# Editing a nanobody against an HTH-like domain-containing protein from Ruminococcus

Target, an HTH-like domain-containing protein from Ruminococcus: MKGAIFMKQIFVLTYNYTNKKLAQMAIACVIRCRSTHGKQLRVRDIIEMNRPGLYQQLSRGDKCRVGRAVSKLYNQGMLPHLTKGKKKGSTNTYFC

Starting binder, a nanobody (both chains are numbered sequentially from their first residue): EVQLVESGGGLVQAGGSLRLSCVASGIIDSDDLMAWYRQPPGNERDWVATIVGSITDYADSVKGRFTVSRDNAKNTLYLQMNSLEPEDTATYYCWDYELDIWGQGTLVTVSS

The predicted pose of the binder on its target:
Amino acid sequence: MKGAIFMKQIFVLTYNYTNKKLAQMAIACVIRCRSTHGKQLRVRDIIEMNRPGLYQQLSRGDKCRVGRAVSKLYNQGMLPHLTKGKKKGSTNTYFC
Amino acid sequence: EVQLVESGGGLVQAGGSLRLSCVASGIIDSDDLMAWYRQPPGNERDWVATIVGSITDYADSVKGRFTVSRDNAKNTLYLQMNSLEPEDTATYYCWDYELDIWGQGTLVTVSS
Repeated sequence: MKGAIFMKQIFVLTYNYTNKKLAQMAIACVIRCRSTHGKQLRVRDIIEMNRPGLYQQLSRGDKCRVGRAVSKLYNQGMLPHLTKGKKKGSTNTYFC
Repeated sequence: EVQLVESGGGLVQAGGSLRLSCVASGIIDSDDLMAWYRQPPGNERDWVATIVGSITDYADSVKGRFTVSRDNAKNTLYLQMNSLEPEDTATYYCWDYELDIWGQGTLVTVSS
């Protein structure tokens, strides 16, 4: 049913202390986002706009986790400044 | 298991101050992303402030007036609210990202 809830198998598997903090800082960048300058942006673009270089420091697994976490937070009403845009391929976009 | 309990809300006149507290009943990582949100009567929940370790951030509407902080020895997150305005009237909630838990909320009413 929610096989795509790979978050369990996941993505949880290996998370070291430094990567956890970086991932949380990345999520905080999305929570605070004020403007995407008229563009529908992927999560990575929003993070890099707020803290250049942060997204590149995330592991591949944490990049995926952050994207899924943003989608979850959006659906929970935790990102009131953002509007969901059109997908680019399989990737969600957001704007504000 | 772990619960968050907000307190410190109440009725205050415009220009006044309140300090909200959010006490955790169990272990929370001192570096966890935590946030304050508020829900004005009849409106959607709005983001107020975040804290990740020592890094804080604020919604424009409260920047300069509100301060988020934490006291790890007391397992408590604070929101100091100064220069309160009637539009700050809302139920205030604290949230922990890792545990994905909310408190029950504390009502702040700012009268003119």

The structures here are computed models, and every effect on binding is a computed interface score rather than a laboratory measurement.

## D32G + S54K + E98D

The first variant changed three binder residues, one in each CDR. In CDR1, D32 formed a salt bridge with the target's K20. In CDR3, E98 lay against that same lysine and hydrogen-bonded to the target's Q24. S54, in CDR2, had no steady contact with the target. The substitutions took D32 to glycine, S54 to lysine and E98 to the shorter acid, aspartate.

D32G + S54K + E98D in the binder: predicted to be a better binder than the starting design, so all three were carried forward.

In the new model, D98 formed a salt bridge with K20, while G32 only grazed Q24 and K54 still touched nothing steadily. One acid facing K20 had gone, but another now paired with it, which may be why losing D32 was tolerated. The three changes arrived together, so none can be credited alone.

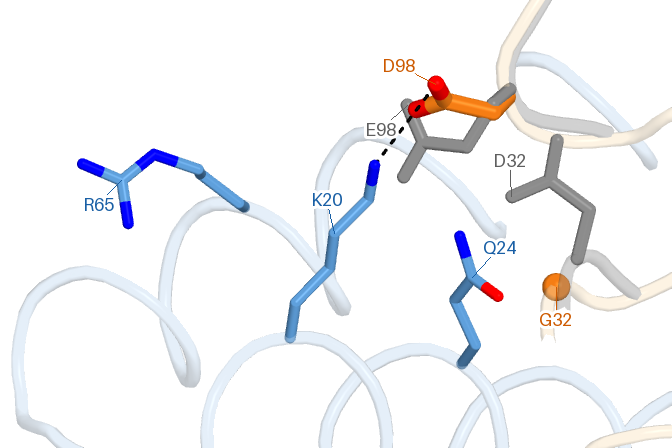
Close-up of E98D and D32G, with the old side chains in gray, the new ones in orange and the target's K20, Q24 and R65 in blue. The close-ups each come from a single predicted structure, whose polar contacts are dashed; the text follows the consensus of the predictions, so the two can differ.

## Y97P

Y97 sits in CDR3. In the incumbent its aromatic ring packed against Q24, I27 and A69 on the target's helices. This variant replaced it with proline, a small, rigid residue with no ring of that kind.

Binding-wise, the Y97P variant is predicted to be severely impaired, and the incumbent stayed in place.

P97 had no steady contact with the target. The likely reason is the lost aromatic surface: proline is too small to cover the patch that tyrosine had filled. Its rigidity may also have disturbed the loop, though the contacts alone cannot show that.

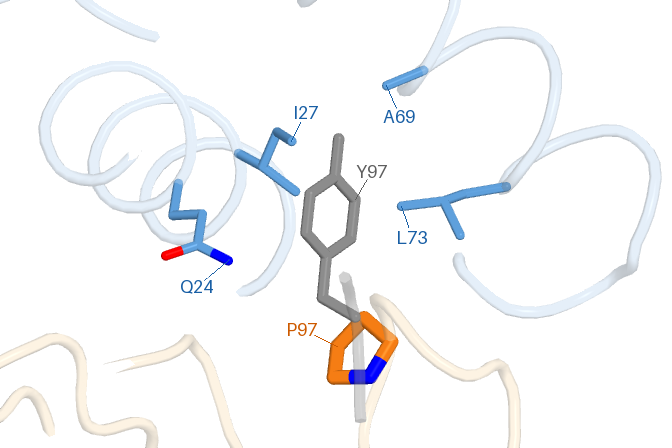
Close-up of Y97P, with the target's Q24, I27, A69 and L73 drawn.

## L33A

L33, in CDR1, did two jobs in the incumbent. Its backbone hydrogen-bonded to the target's Q24, and its side chain packed on Q24 and I27. Alanine keeps the backbone but trims the side chain to a single methyl group.

After L33A, the binder is predicted to hold on to the target far more loosely than the incumbent does, so leucine was kept.

The model did not settle on a trustworthy placement for this variant, so no new contacts can be read from it. Lost greasy bulk against I27 is the plausible explanation.

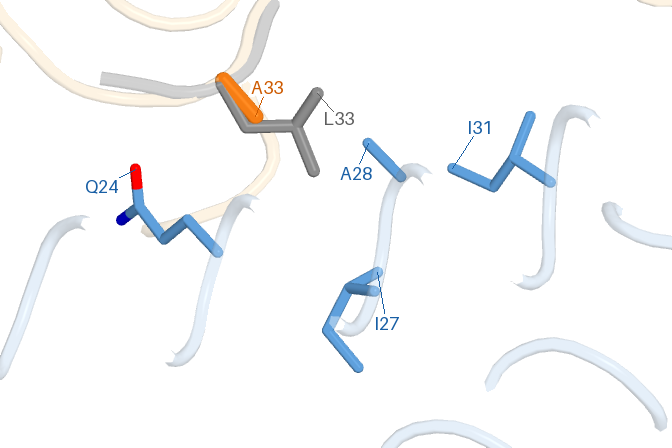
Close-up of L33A, the variant laid onto the incumbent's pose, with the target's Q24, I27, A28 and I31 drawn.

## L33H + V52N + D100E

This variant touched all three CDRs. L33 had the backbone bond to Q24 and the packing on Q24 and I27 just described. V52, in CDR2, packed on the target's Q24 and M25. D100, in CDR3, formed a salt bridge with K72 and a hydrogen bond to Q76. The substitutions put histidine at 33, asparagine at 52 and the longer acid, glutamate, at 100.

L33H + V52N + D100E in the binder: predicted to be a far poorer binder than the incumbent, which was retained.

The modelled complex was too uncertain to yield contacts. Two of the changes put polar side chains where hydrophobic ones had packed, a likely handicap, but the trial cannot divide the blame among the three.

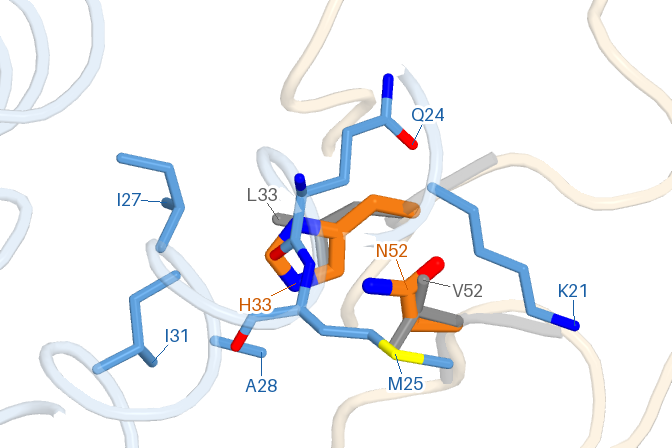
Close-up of L33H and V52N, the variant laid onto the incumbent's pose, with the target's K21, Q24, M25, I27, A28 and I31 drawn.

## D31L

D31 is another CDR1 residue. In the incumbent it made only glancing contact with the target's Q24. Leucine is similar in size but swaps a negative charge for a greasy side chain.

Binding-wise, the D31L variant is predicted to be severely impaired, and D31 stayed.

No dependable arrangement of the two proteins emerged, so leucine's own contacts are unknown. The size of the drop is surprising for a residue that touched so little. One inference is that the negative charge helps near the target's positively charged K20 and K21, even without a direct salt bridge.

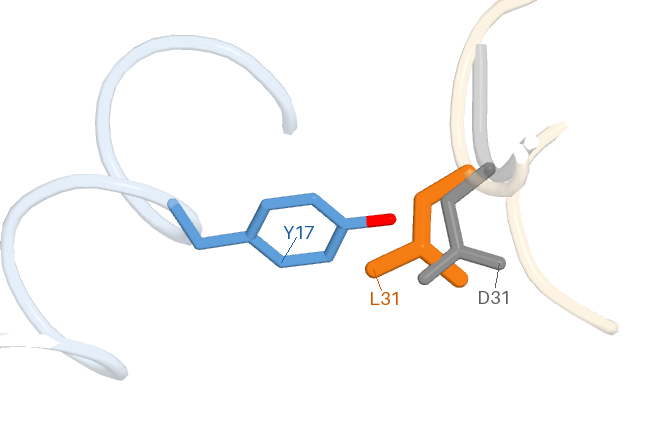
Close-up of D31L, the variant laid onto the incumbent's pose, with the target's Y17 drawn.

## L33F

Here position 33 in CDR1 was changed on its own again, this time to a larger hydrophobic residue. The leucine being replaced still packed on Q24 and I27, with its backbone bonded to Q24.

After L33F, the binder is predicted to hold on to the target more loosely than the incumbent does, and L33 was kept.

The phenylalanine did find the hydrophobic surface, packing on Q24, I27, A28 and I31. However, the backbone hydrogen bond to Q24 was no longer present. A likely reading is that the bulky ring gained surface at the expense of the closer fit leucine allowed.

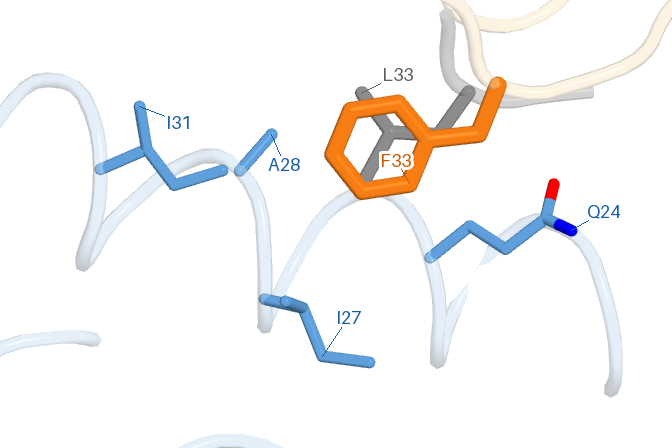
Close-up of L33F, with the target's Q24, I27, A28 and I31 drawn.

## D31N + I55F + Y97H

Three more binder positions changed together. D31 in CDR1 only brushed Q24; I55 in CDR2 packed on the target's M25; Y97 in CDR3 packed on Q24, I27 and A69. Asparagine removed the charge at 31, phenylalanine enlarged the side chain at 55, and histidine put a smaller, more polar ring at 97.

D31N + I55F + Y97H in the binder: predicted to be a far poorer binder than the incumbent, and none of the three was adopted.

The predicted complex was not reliable enough to show what the new side chains did. Losing the charge at 31 and the larger aromatic surface at 97 could both have hurt, but their shares cannot be separated, and I55F remains untested by itself.

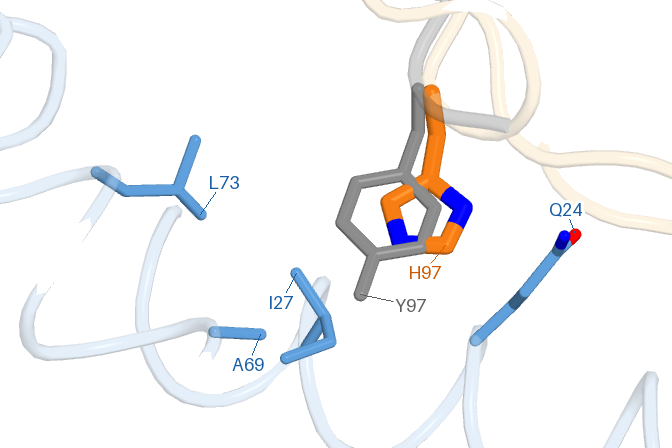
Close-up of Y97H, the variant laid onto the incumbent's pose, with the target's Q24, I27, A69 and L73 drawn.

## D98S

Position 98 in CDR3 held the aspartate introduced earlier, which formed a salt bridge with the target's K20. This single substitution replaced it with serine, which is small, polar and uncharged.

Binding-wise, the D98S variant is predicted to be improved, and S98 became part of the incumbent.

S98 hydrogen-bonded to Q24 in place of the salt bridge to K20. Elsewhere, the binder's D60 gained a salt bridge with the target's R34, while D100 lost its hydrogen bond to Q76. Serine may suit this spot because it can meet a polar glutamine without burying a charge, though the distant changes could also have contributed.

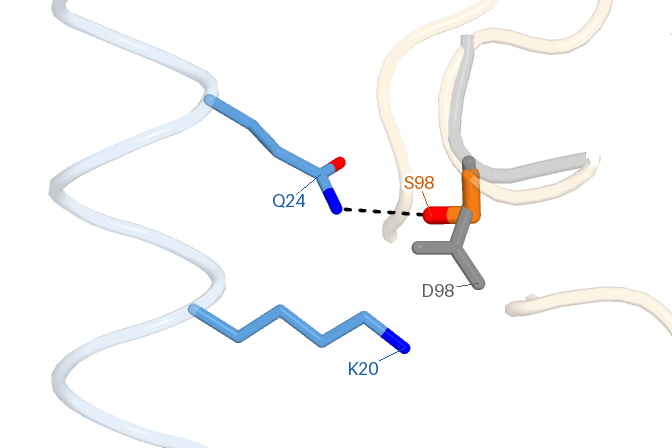
Close-up of D98S, with the target's K20 and Q24 drawn.

## D31V + Y97I + D100G

With S98 in place, D31 in the incumbent hydrogen-bonded to the target's Y17. Y97 packed on Q24, I27 and A69, and D100 formed a salt bridge with K72. This variant replaced them with valine, isoleucine and glycine, removing two negative charges and one aromatic ring.

After D31V + Y97I + D100G, the binder is predicted to hold on to the target far more loosely than the incumbent does, so all three original residues remained.

V31 barely reached Q24, and I97 still packed on Q24 and I27 but no longer on A69. G100 only skimmed the target's A4, and the S98 hydrogen bond to Q24 disappeared too. Losing the charge pair with K72 is a plausible part of the damage, but the effects are combined.

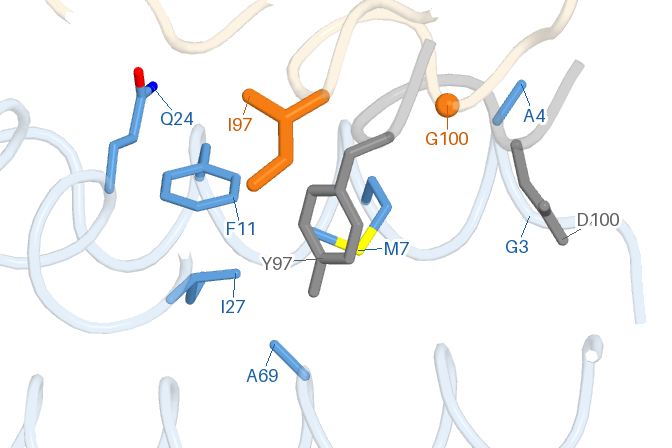
Close-up of Y97I and D100G, with the target's G3, A4, M7, F11, Q24, I27 and A69 drawn.

## L33I

Isoleucine has the same atoms as leucine, arranged differently: its side chain branches right next to the backbone. The L33 it replaced in CDR1 still packed on Q24 and I27 and made its backbone bond to Q24.

L33I in the binder: predicted to be a far poorer binder than the incumbent, which kept its leucine.

The modelling gave no clear view of how this variant would sit on the target. Since size and greasiness are nearly unchanged, the likely culprit is shape, with the branch in the wrong place for this site.

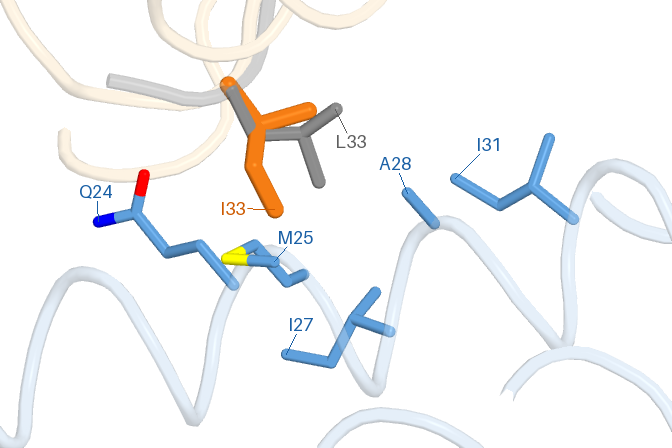
Close-up of L33I, the variant laid onto the incumbent's pose, with the target's Q24, M25, I27, A28 and I31 drawn.

## L33I + V52F + S98E

This variant combined L33I with two other changes. V52 in CDR2 packed on Q24 and M25, and S98 in CDR3 hydrogen-bonded to Q24. Phenylalanine made position 52 much bulkier, while glutamate returned position 98 to its starting residue.

Binding-wise, the L33I + V52F + S98E variant is predicted to be severely impaired, and the incumbent was unchanged.

Its contacts could not be read with any assurance. L33I had already been predicted to be very harmful alone, which may be enough to account for the result. The trial therefore says little about V52F or S98E.

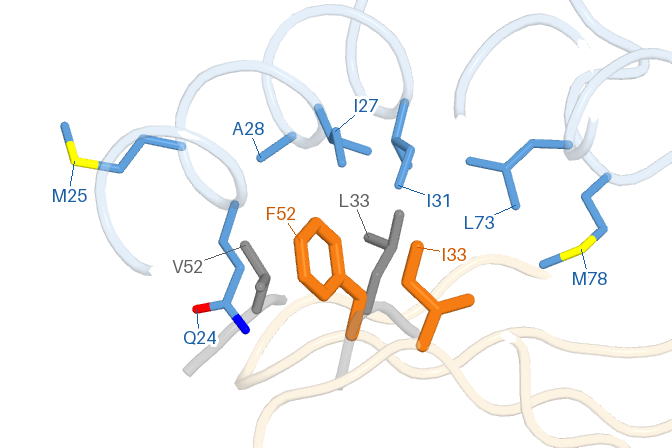
Close-up of V52F and L33I, with the target's Q24, M25, I27, A28, I31, L73 and M78 drawn.

## L33G

Glycine removes the side chain at 33 altogether. What stood to be lost was leucine's packing on Q24 and I27; the backbone that bonded to Q24 would still be there, only more flexible.

After L33G, the binder is predicted to hold on to the target far more loosely than the incumbent does, and L33 stayed.

Once more, the model offered no pose firm enough to interpret. The result fits the idea that the backbone alone is not enough here and that a hydrophobic side chain is needed against I27.

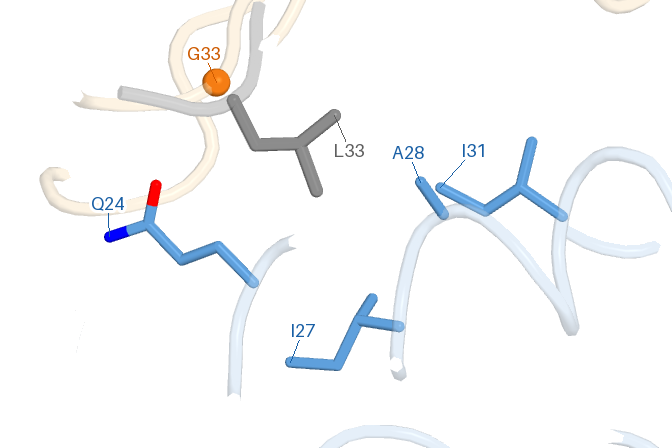
Close-up of L33G, the variant laid onto the incumbent's pose, with the target's Q24, I27, A28 and I31 drawn.

## D31E

D31 in CDR1 hydrogen-bonded to the target's Y17. Glutamate keeps the negative charge and adds one carbon of length.

D31E in the binder: predicted to be on par with the incumbent, so the aspartate was left as it was.

E31 kept the hydrogen bond to Y17 and packed on it as well. Farther away, D46 gained a hydrogen bond to H81 and D100 one to Q76, while T50 stopped packing on I31 and D60 lost its salt bridge with R34. The retained charge probably explains why this substitution was tolerated.

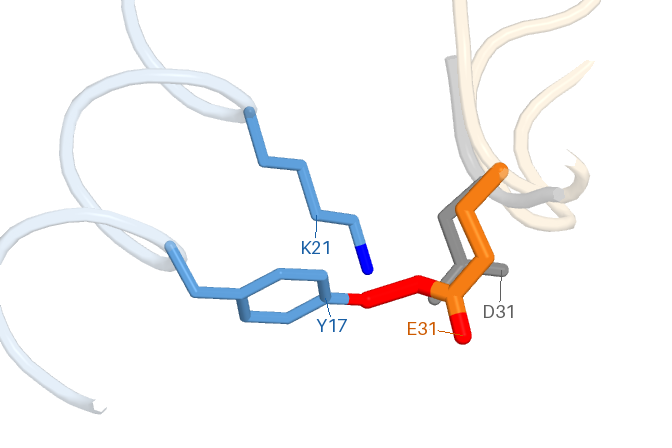
Close-up of D31E, with the target's Y17 and K21 drawn.

## S30D

S30, next door in CDR1, had no steady contact with the target. Aspartate added a negative charge to a stretch of the loop that already carried D29 and D31.

Binding-wise, the S30D variant is predicted to be essentially unchanged, and it was not carried forward.

D30 made no steady contact either, and D31 lost its hydrogen bond to Y17. An extra charge that reaches nothing would be expected to matter little, and the bond to Y17 appears dispensable.

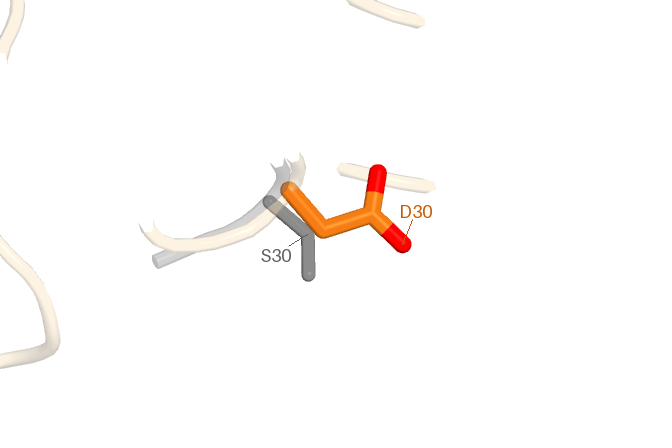
Close-up of S30D, where no target residue is close enough to be drawn.

## T50Q + D57N + A59G

These three binder positions lie in CDR2. T50 packed on the target's I31, D57 packed on R32 and formed a salt bridge with it, and A59 made slight contact with R34. The substitutions gave a longer polar side chain at 50, an uncharged one at 57 and no side chain at 59.

After T50Q + D57N + A59G, the binder is predicted to hold on to the target far more loosely than the incumbent does, so CDR2 was left alone.

The complex was not modelled convincingly enough to list new contacts. Asparagine cannot form a salt bridge with R32, which is a likely contributor, but no variant isolated it from the other two.

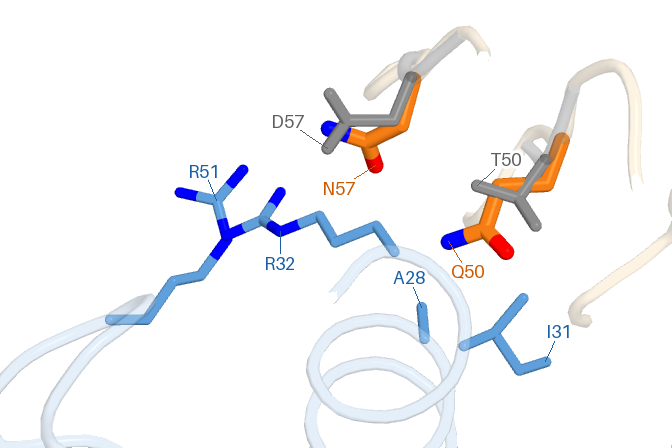
Close-up of T50Q and D57N, the variant laid onto the incumbent's pose, with the target's A28, I31, R32 and R51 drawn.

## T56I

T56, also in CDR2, had no steady contact with the target. Isoleucine made the position fully hydrophobic.

T56I in the binder: predicted to be a better binder than the incumbent, and it was carried forward.

I56 still made no steady contact. The differences lay elsewhere: D29 gained a salt bridge with K21, D57 gained one with R51, and D100 regained its hydrogen bond to Q76, while D31 lost its bond to Y17. Those added charge pairs fit the gain, but the contacts don't show how residue 56 would have brought them about.

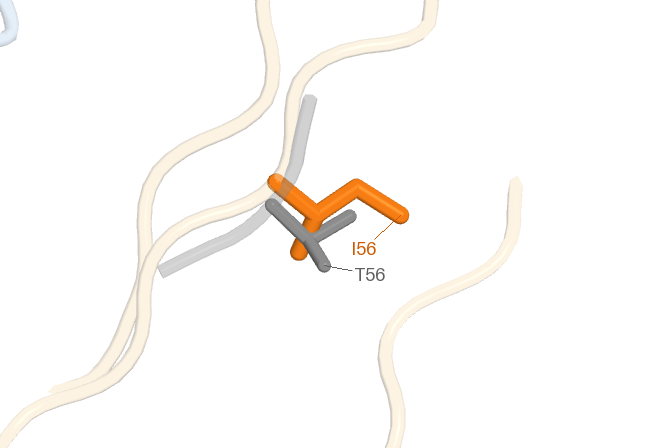
Close-up of T56I, where no target residue is close enough to be drawn.

## D29Y + G32Y + L33T

This CDR1 variant replaced D29, which now formed salt bridges with K20 and K21, along with G32, which lightly touched K21 and Q24, and L33, with its familiar hold on Q24 and I27. Two large tyrosines and a small, more polar threonine took their places.

Binding-wise, the D29Y + G32Y + L33T variant is predicted to be severely impaired, and the incumbent was kept.

The two chains could not be placed together with confidence. Losing the charge at 29 and the greasy side chain at 33 are both reasonable suspects, but the trial does not tell them apart.

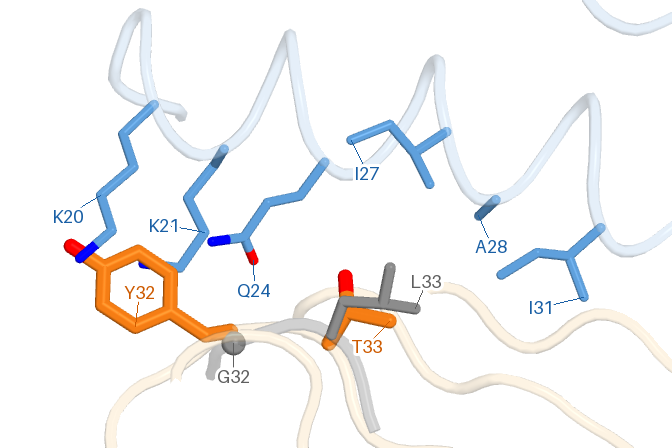
Close-up of L33T and G32Y, the variant laid onto the incumbent's pose, with the target's K20, K21, Q24, I27, A28 and I31 drawn.

## G32S

G32 in CDR1 only grazed K21 and Q24. Serine is among the smallest possible changes, adding a short polar side chain.

After G32S, the binder is predicted to hold on to the target more loosely than the incumbent does, so glycine remained.

S32 brushed Q24 alone, and the neighboring D29 lost its salt bridge with K21. Even a small side chain may crowd this part of the loop enough to weaken that charge pairing.

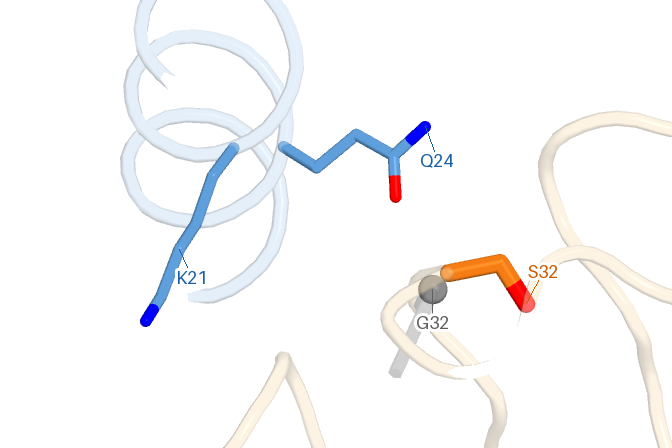
Close-up of G32S, with the target's K21 and Q24 drawn.

## The final design

The best design overall was therefore the T56I variant. It differs from the starting nanobody by D32G, S54K, E98S and T56I, and is predicted to be a far better binder. In its final model, K54 also makes a backbone hydrogen bond to the target's Y17.

Final binder: EVQLVESGGGLVQAGGSLRLSCVASGIIDSDGLMAWYRQPPGNERDWVATIVGKIIDYADSVKGRFTVSRDNAKNTLYLQMNSLEPEDTATYYCWDYSLDIWGQGTLVTVSS

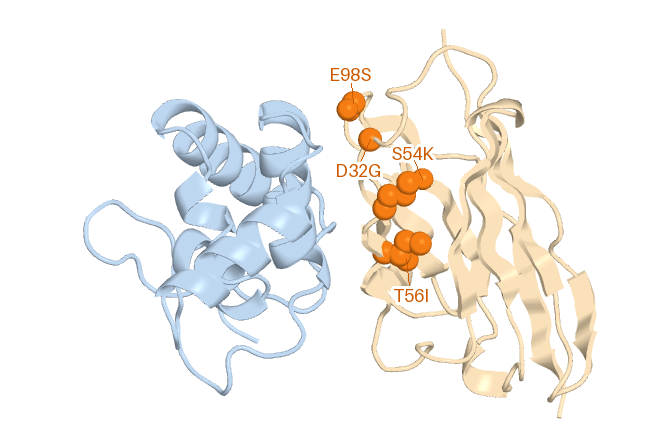
The whole final complex, with the target in pale blue, the binder in pale orange and the side chains that differ from the start shown as orange spheres.

## What this target wants from a binder

The predictions favor a greasy center ringed by negative charge. At the center is L33, which packs on the target's Q24 and I27. Every replacement tried there scored worse, whether smaller, larger, more polar or merely branched differently, although histidine and threonine were tested only alongside other changes. Leucine is the residue to keep.

Y97 covers the neighboring surface and should stay a large aromatic. Proline failed alone; histidine and isoleucine failed only in combinations. V52 and I55 add hydrophobic contact around M25, but neither was tested by itself.

Around that center, the target offers K20, K21, R32, R51 and K72, and the binder meets them with acids. D29, D57 and D100 form salt bridges in the final model and are best left acidic, though their replacements were always tested in company. Position 31 also seems to need a negative charge: glutamate matched aspartate, while leucine was far worse. Its hydrogen bond to Y17 looks optional, since the final design does without it.

More acid is not automatically better. At 98, serine facing Q24 outscored aspartate facing K20, and an added acid at 30 brought no gain. Position 32 favors glycine over serine. Finally, T56I is a reminder that a residue without steady contacts can still shift the prediction, for reasons the model's contacts leave open.